Designing a minibinder against a plastocyanin-like domain

One arginine stands out on our target, a plastocyanin-like domain-containing protein from Eubacteriales. It sits on a strand where acidic, basic and greasy side chains of the starting 92-residue minibinder all converge. Every structure and binding effect described here is a computational prediction, not a measurement.

Target sequence: MQLCQYPSQSRIRRFTLEAIQIPIVYNQYGDPAPPILRAYVGDPAKIRLVHGGIKETHVFHLHNHQWRLEGGNPVSTIIDSITISPQECYTLDILYGAGSRNRVIGDVIFHCHLYPHFHEGMWTLWRIYDRLEDGKGKLPDGSPIPLFCP

Starting binder: QENWSMRFRLLNEEVFEVDDDDDPDFGGGGKDIVEIDILFLLLKLNPDDDDDDLLRETLEIARPFLEALRRDDFDDSRRNAFFLFLRLLLRR

That arginine is the target's R48. The binder's first two strands pair with target strands, and its first helix lies against R48. Each round tests binder substitutions on the incumbent, the best design so far.

Round 1. Is the F26→W variant predicted to bind more tightly or more loosely than the starting design? Result: neither. This loop residue rests against the target's P44 with either ring, so the larger one finds no new partner.

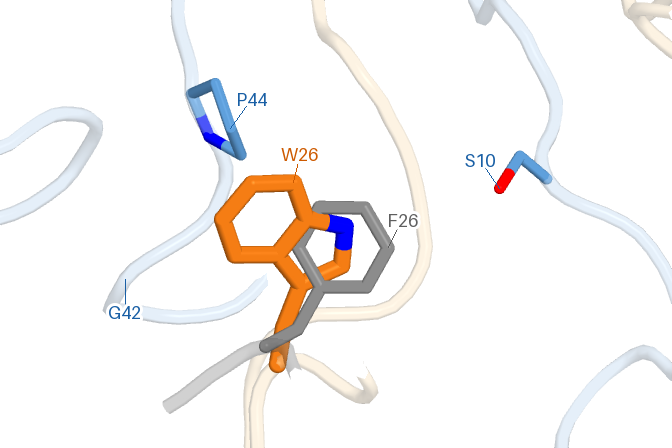
F26→W near target S10, G42 and P44, with the old side chain gray, the new one orange and target residues blue. Throughout, dashed lines are the polar contacts of just the one model drawn; some don't hold up in repeat predictions, and the text doesn't count them.

Round 2. If the incumbent acquires L10→M + D23→H + L39→E, which way does predicted binding move? Result: it stays about flat. On the binder's first strand, M10 keeps leucine's contacts and adds the target's L37. Binder loop position 23 had little contact to lose. On the second strand, E39 gives up the target's V50 and sits near the like-charged target E18, so gains and losses may cancel.

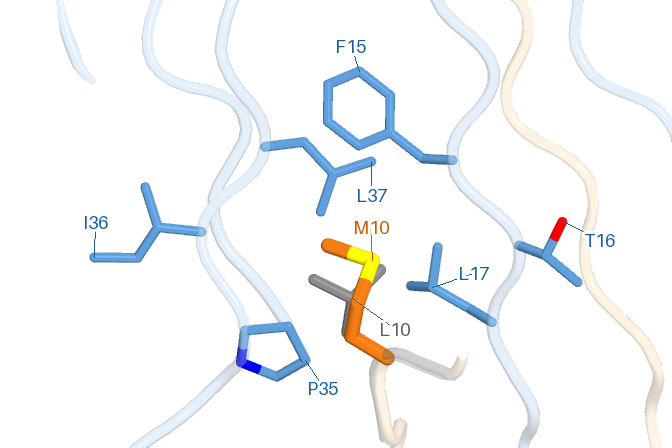
L10→M with target F15, L17, P35 and L37.

Round 3. Does V34→T damage predicted binding? Result: it does, severely, and the complex can no longer be modelled reliably. Valine on the second strand nestles among the target's F15, A39, D43 and A45. Threonine has nearly the same shape, so the likely problem is a hydroxyl in a largely nonpolar pocket.

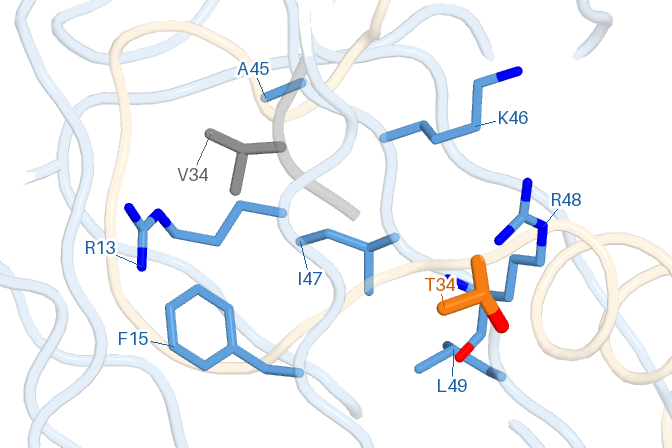
V34→T laid onto the incumbent's pose, with target F15, A45 and I47.

Round 4. Is R7→N + K31→Y + L41→N expected to bind more tightly or more loosely? Result: about the same. The binder's N7 keeps arginine's contacts. In its loops, Y31 trades the target's Q9 and S10 for P44, and N41 swaps nonpolar contacts for a hydrogen bond to target E18. All three retain their backbone pairing, which may explain the tolerance.

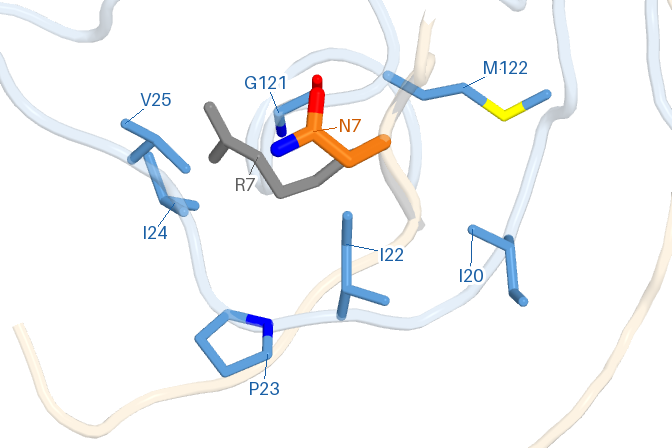
R7→N with target I20, I22 and I24.

Round 5. With S5→A + L42→D + A81→Y, where does predicted binding go? Result: up, and this variant becomes the incumbent. On the first strand, A5 loses serine's hydrogen bond to the backbone of target E120. The binder's loop residue 42 leaves the target's I54 for G53 and E56, hydrogen bonding to the E56 backbone, while Y81 only grazes target Q87 and E88. Aspartate's new bond is a plausible source of the gain, but no substitution is tested alone.

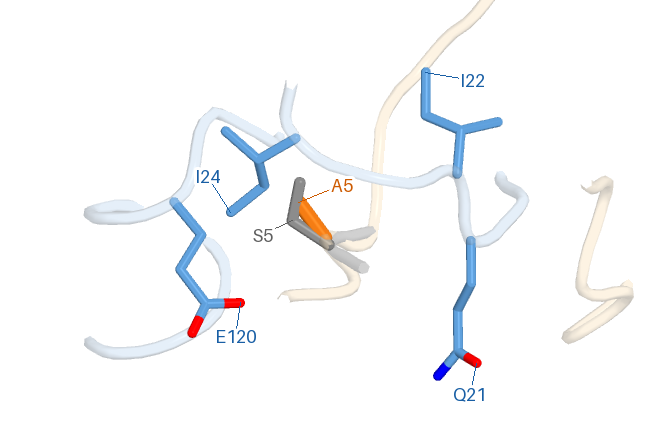
S5→A with target I22, I24 and E120.

Round 6. Does E35→R hurt modelled binding? Result: it does. Glutamate on the second strand forms salt bridges with the target's R14 and R48. Arginine removes them and puts positive charge beside R48, probably turning attraction into repulsion.

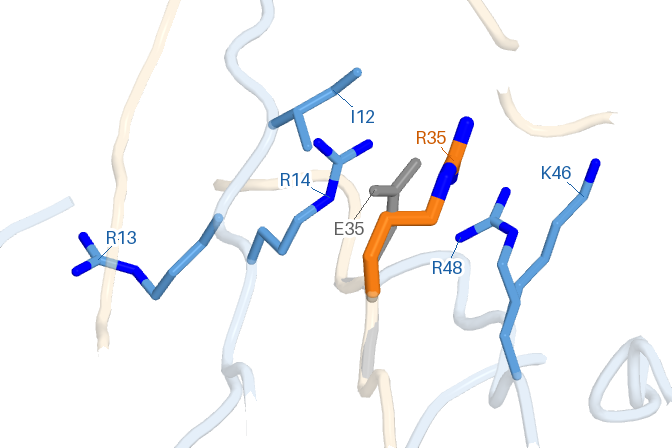
E35→R with target I12, R14 and R48.

Round 7. Is D37→E a tighter or a looser binder in the model? Result: neither. The longer acid, also on the second strand, still bridges the target's R14 and R48. Keeping the charge seems to matter more than the exact reach.

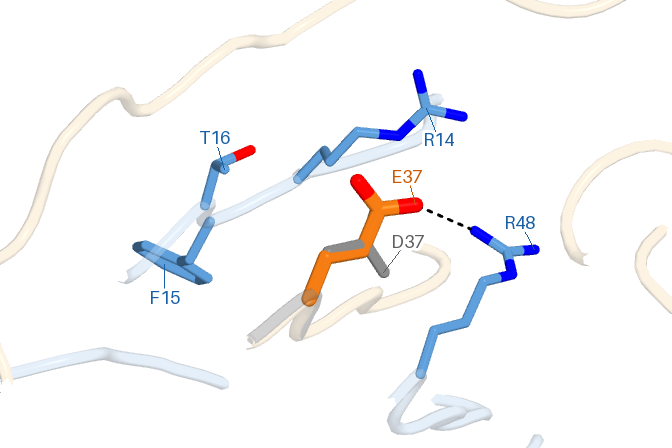
D37→E with target R14 and R48.

Round 8. If the incumbent takes E13→L + L45→Q + L69→R, which way does expected binding move? Result: downward. The binder's L13 cannot keep glutamate's salt bridges to target R13 and R38. Q45, on the third strand, lets go of target I20, Q21 and I22, and R69, on the first helix, leaves target R48 and C89. Any of these losses could be responsible.

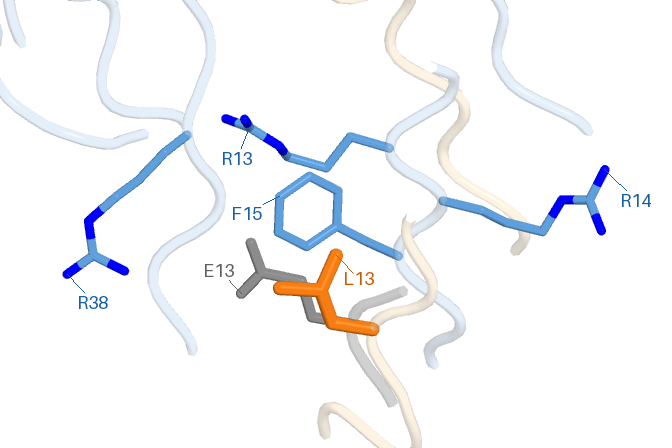
E13→L with target R13, F15 and R38.

Round 9. Does M6→R damage predicted binding? Result: it doesn't; binding improves, and the substitution is carried forward. Methionine on the first strand lies among target residues including A19, H58, H117 and M122. Arginine gives up some of that packing but forms salt bridges with the target's E56 and E120 and a hydrogen bond to its H117. A long, positive side chain apparently makes use of acids that methionine cannot pair with.

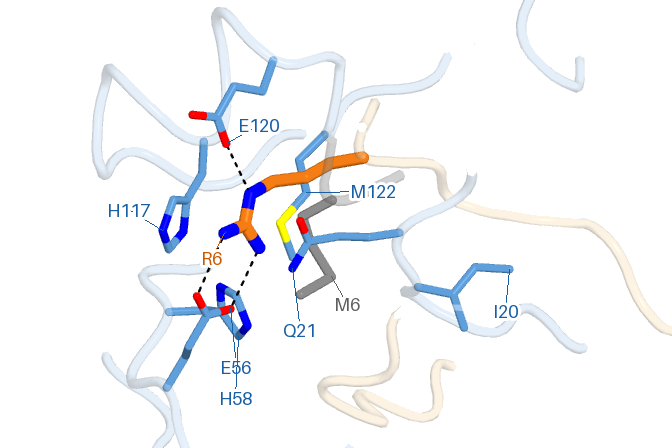
M6→R with target E56, H117, E120 and M122.

Round 10. Does K31→R + T58→R + L69→M tighten or loosen computed binding? Result: neither. The binder's R31 loses touch with target P44. On the first helix, R58 reaches target I54, and M69 adds V50 and Y90 to leucine's contacts. The extra packing brings no net benefit.

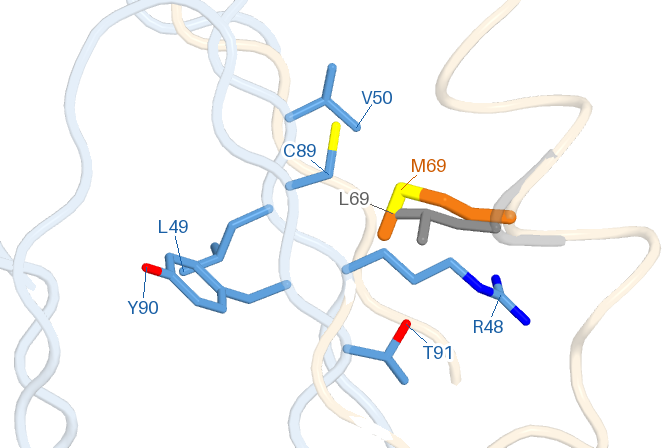
L69→M with target R48, V50, C89 and Y90.

Round 11. Given R7→M + F16→V + L43→M, where does predicted binding head? Result: down. All three strand positions keep their backbone bonds, but M7 loses the target's I24, and V16 loses side-chain contact with its I12 and R14. The binder's R6 also drops its hydrogen bond to target H117. This round cannot separate the causes.

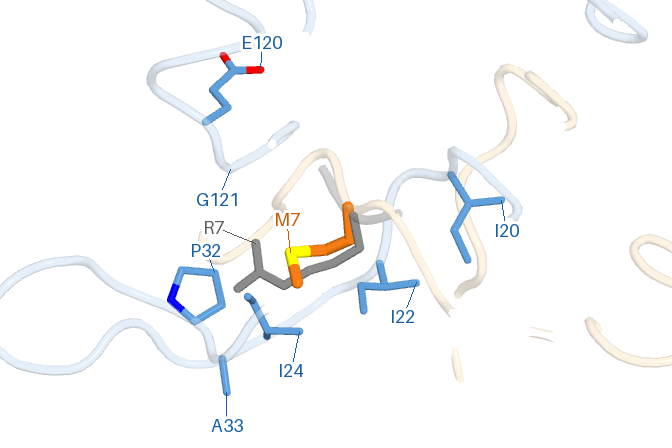
R7→M with target I20, I22 and I24.

Round 12. Does E2→D + L39→Y + D73→E harm modelled binding? Result: it doesn't; binding is stable. Binder position 2 stays clear of the target. Y39 adds contact with target T16 and E18, while the binder's loop residue 73 loses its salt bridge to target K46, possibly an even trade.

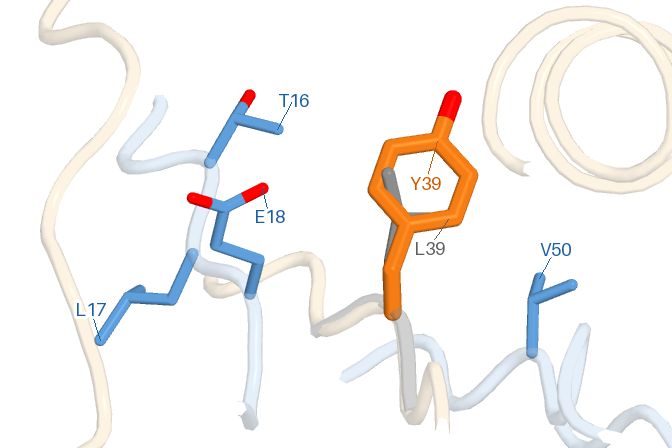
L39→Y with target T16, E18 and V50.

Round 13. Is I38→G predicted to be tighter or looser? Result: far looser, with no dependable model of the complex. Isoleucine on the second strand fills the space against the target's L49, F60 and F110. Glycine probably leaves a hydrophobic cavity and makes the strand floppier.

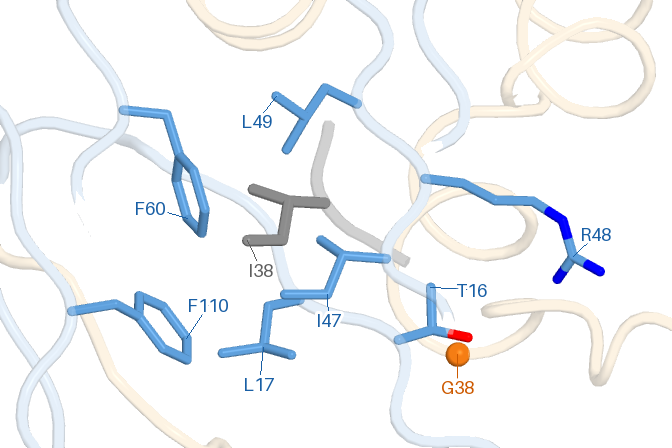
I38→G laid onto the incumbent's pose, with target L49, F60 and F110.

Round 14. With T58→R alone, which way does expected binding move? Result: essentially nowhere. Threonine on the first helix just brushes the target's G52, and arginine merely skims the loop from G52 to I54.

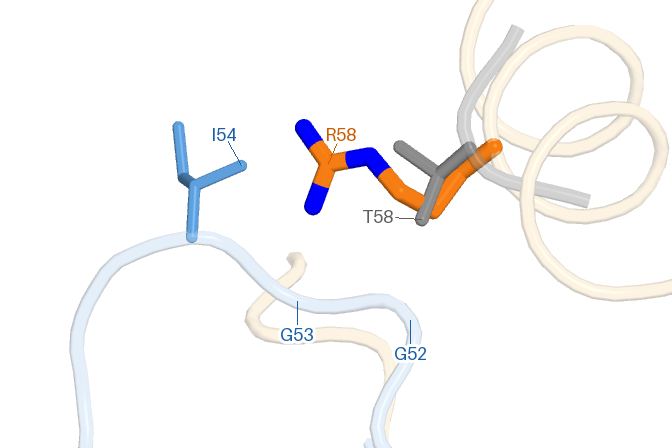
T58→R with target G52, G53 and I54.

Round 15. Does E2→P damage predicted binding? Result: no, it holds steady. Neither residue makes a lasting target contact from this spot near the binder's N-terminus.

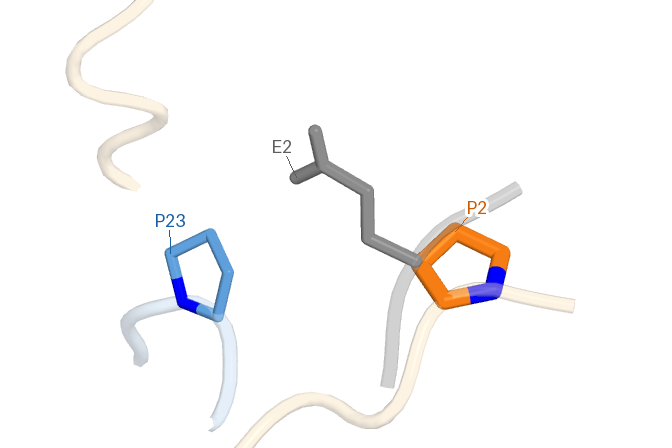
E2→P near target P23.

Round 16. Is L10→G + L39→R + K44→S tighter or looser in the model? Result: much looser. The binder's G10 loses leucine's hold on target F15 and only grazes P35. R39 exchanges target V50 for E18, and S44 still touches target Q21. Since position 39 accepted glutamate and tyrosine in other combinations, the missing side chain at 10 is the leading suspect, though unproven.

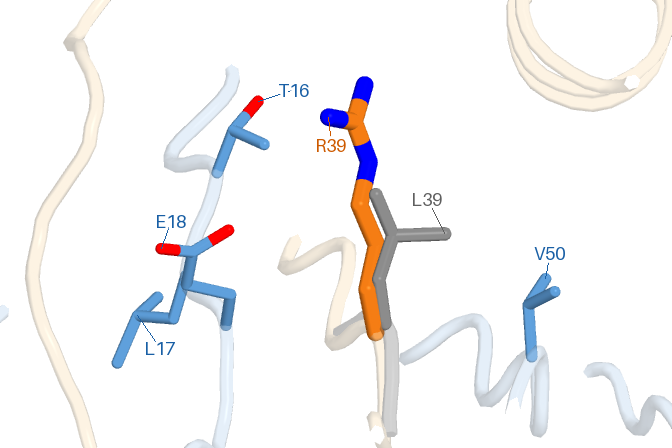
L39→R with target T16, E18 and V50.

Round 17. If the incumbent gains I38→F + L41→Y + F83→I, where does predicted binding go? Result: downward. The binder's F38 adds target L17 and I47, but its neighbours F8 and I36 lose contacts, which suggests crowding. In the binder's loops, Y41 loses its backbone bond to target A19, and I83 leaves target E88 and C89. The blame may be shared.

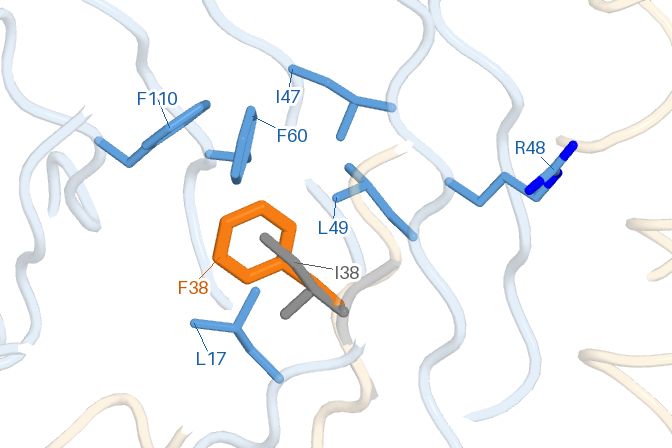
I38→F with target L17, I47, L49, F60 and F110.

Round 18. Does F16→V by itself hurt computed binding? Result: it doesn't; binding is about unchanged. Valine loses the ring's contacts with target I12 and R14 but keeps the backbone pairing. The decline in round 11 therefore probably involves the other substitutions, alone or in combination with this one.

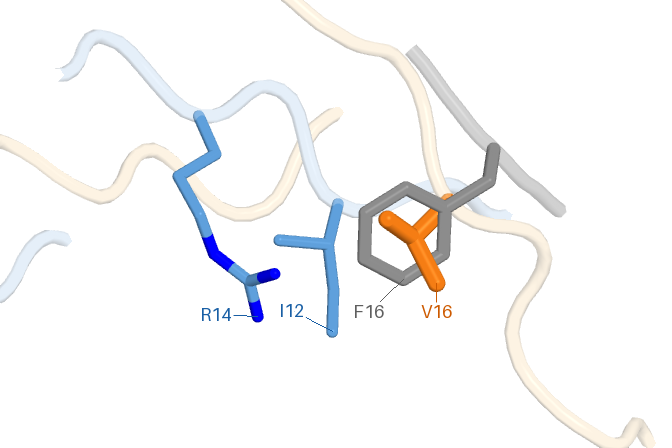
F16→V with target I12 and R14.

The best design is the incumbent from round 9, carrying S5→A + M6→R + L42→D + A81→Y. It is predicted to bind better than the start, with a confidently modelled interface.

Final binder: QENWARRFRLLNEEVFEVDDDDDPDFGGGGKDIVEIDILFLDLKLNPDDDDDDLLRETLEIARPFLEALRRDDFDDSRRNYFFLFLRLLLRR

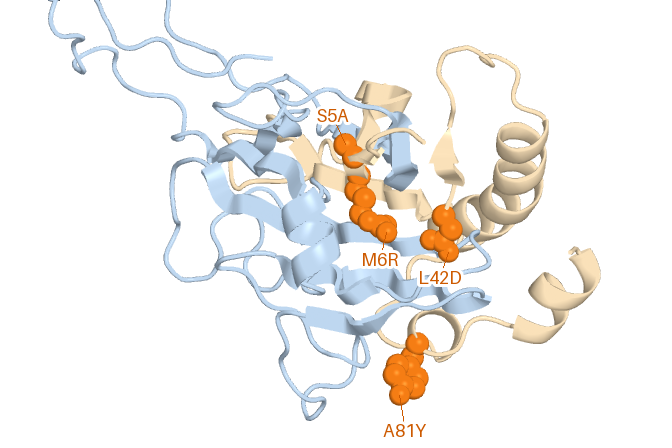
The final complex, with the target pale blue, the binder pale orange and side chains that differ from the start as orange spheres.

So what does this target want? The predictions favor two binder strands paired along its backbone, with nonpolar side chains filling the pockets between. That means valine at binder position 34, isoleucine at 38 and probably leucine or methionine at 10. The binder's F8, I36 and F40 also make extensive contact, though they go untested.

The predictions also favor matching charge locally: acids at binder positions 35 and 37 for the target's R14 and R48, possibly another at 13 for its R13, and arginine at binder position 6 for target E56 and E120. Aspartate at binder position 42 belongs to a favorable combination, while positions 2, 16, 26 and 58 accept the replacements tried. The things to avoid are a polar group at 34, glycine in the hydrophobic pockets, positive charge at 35 and perhaps extra bulk at 38.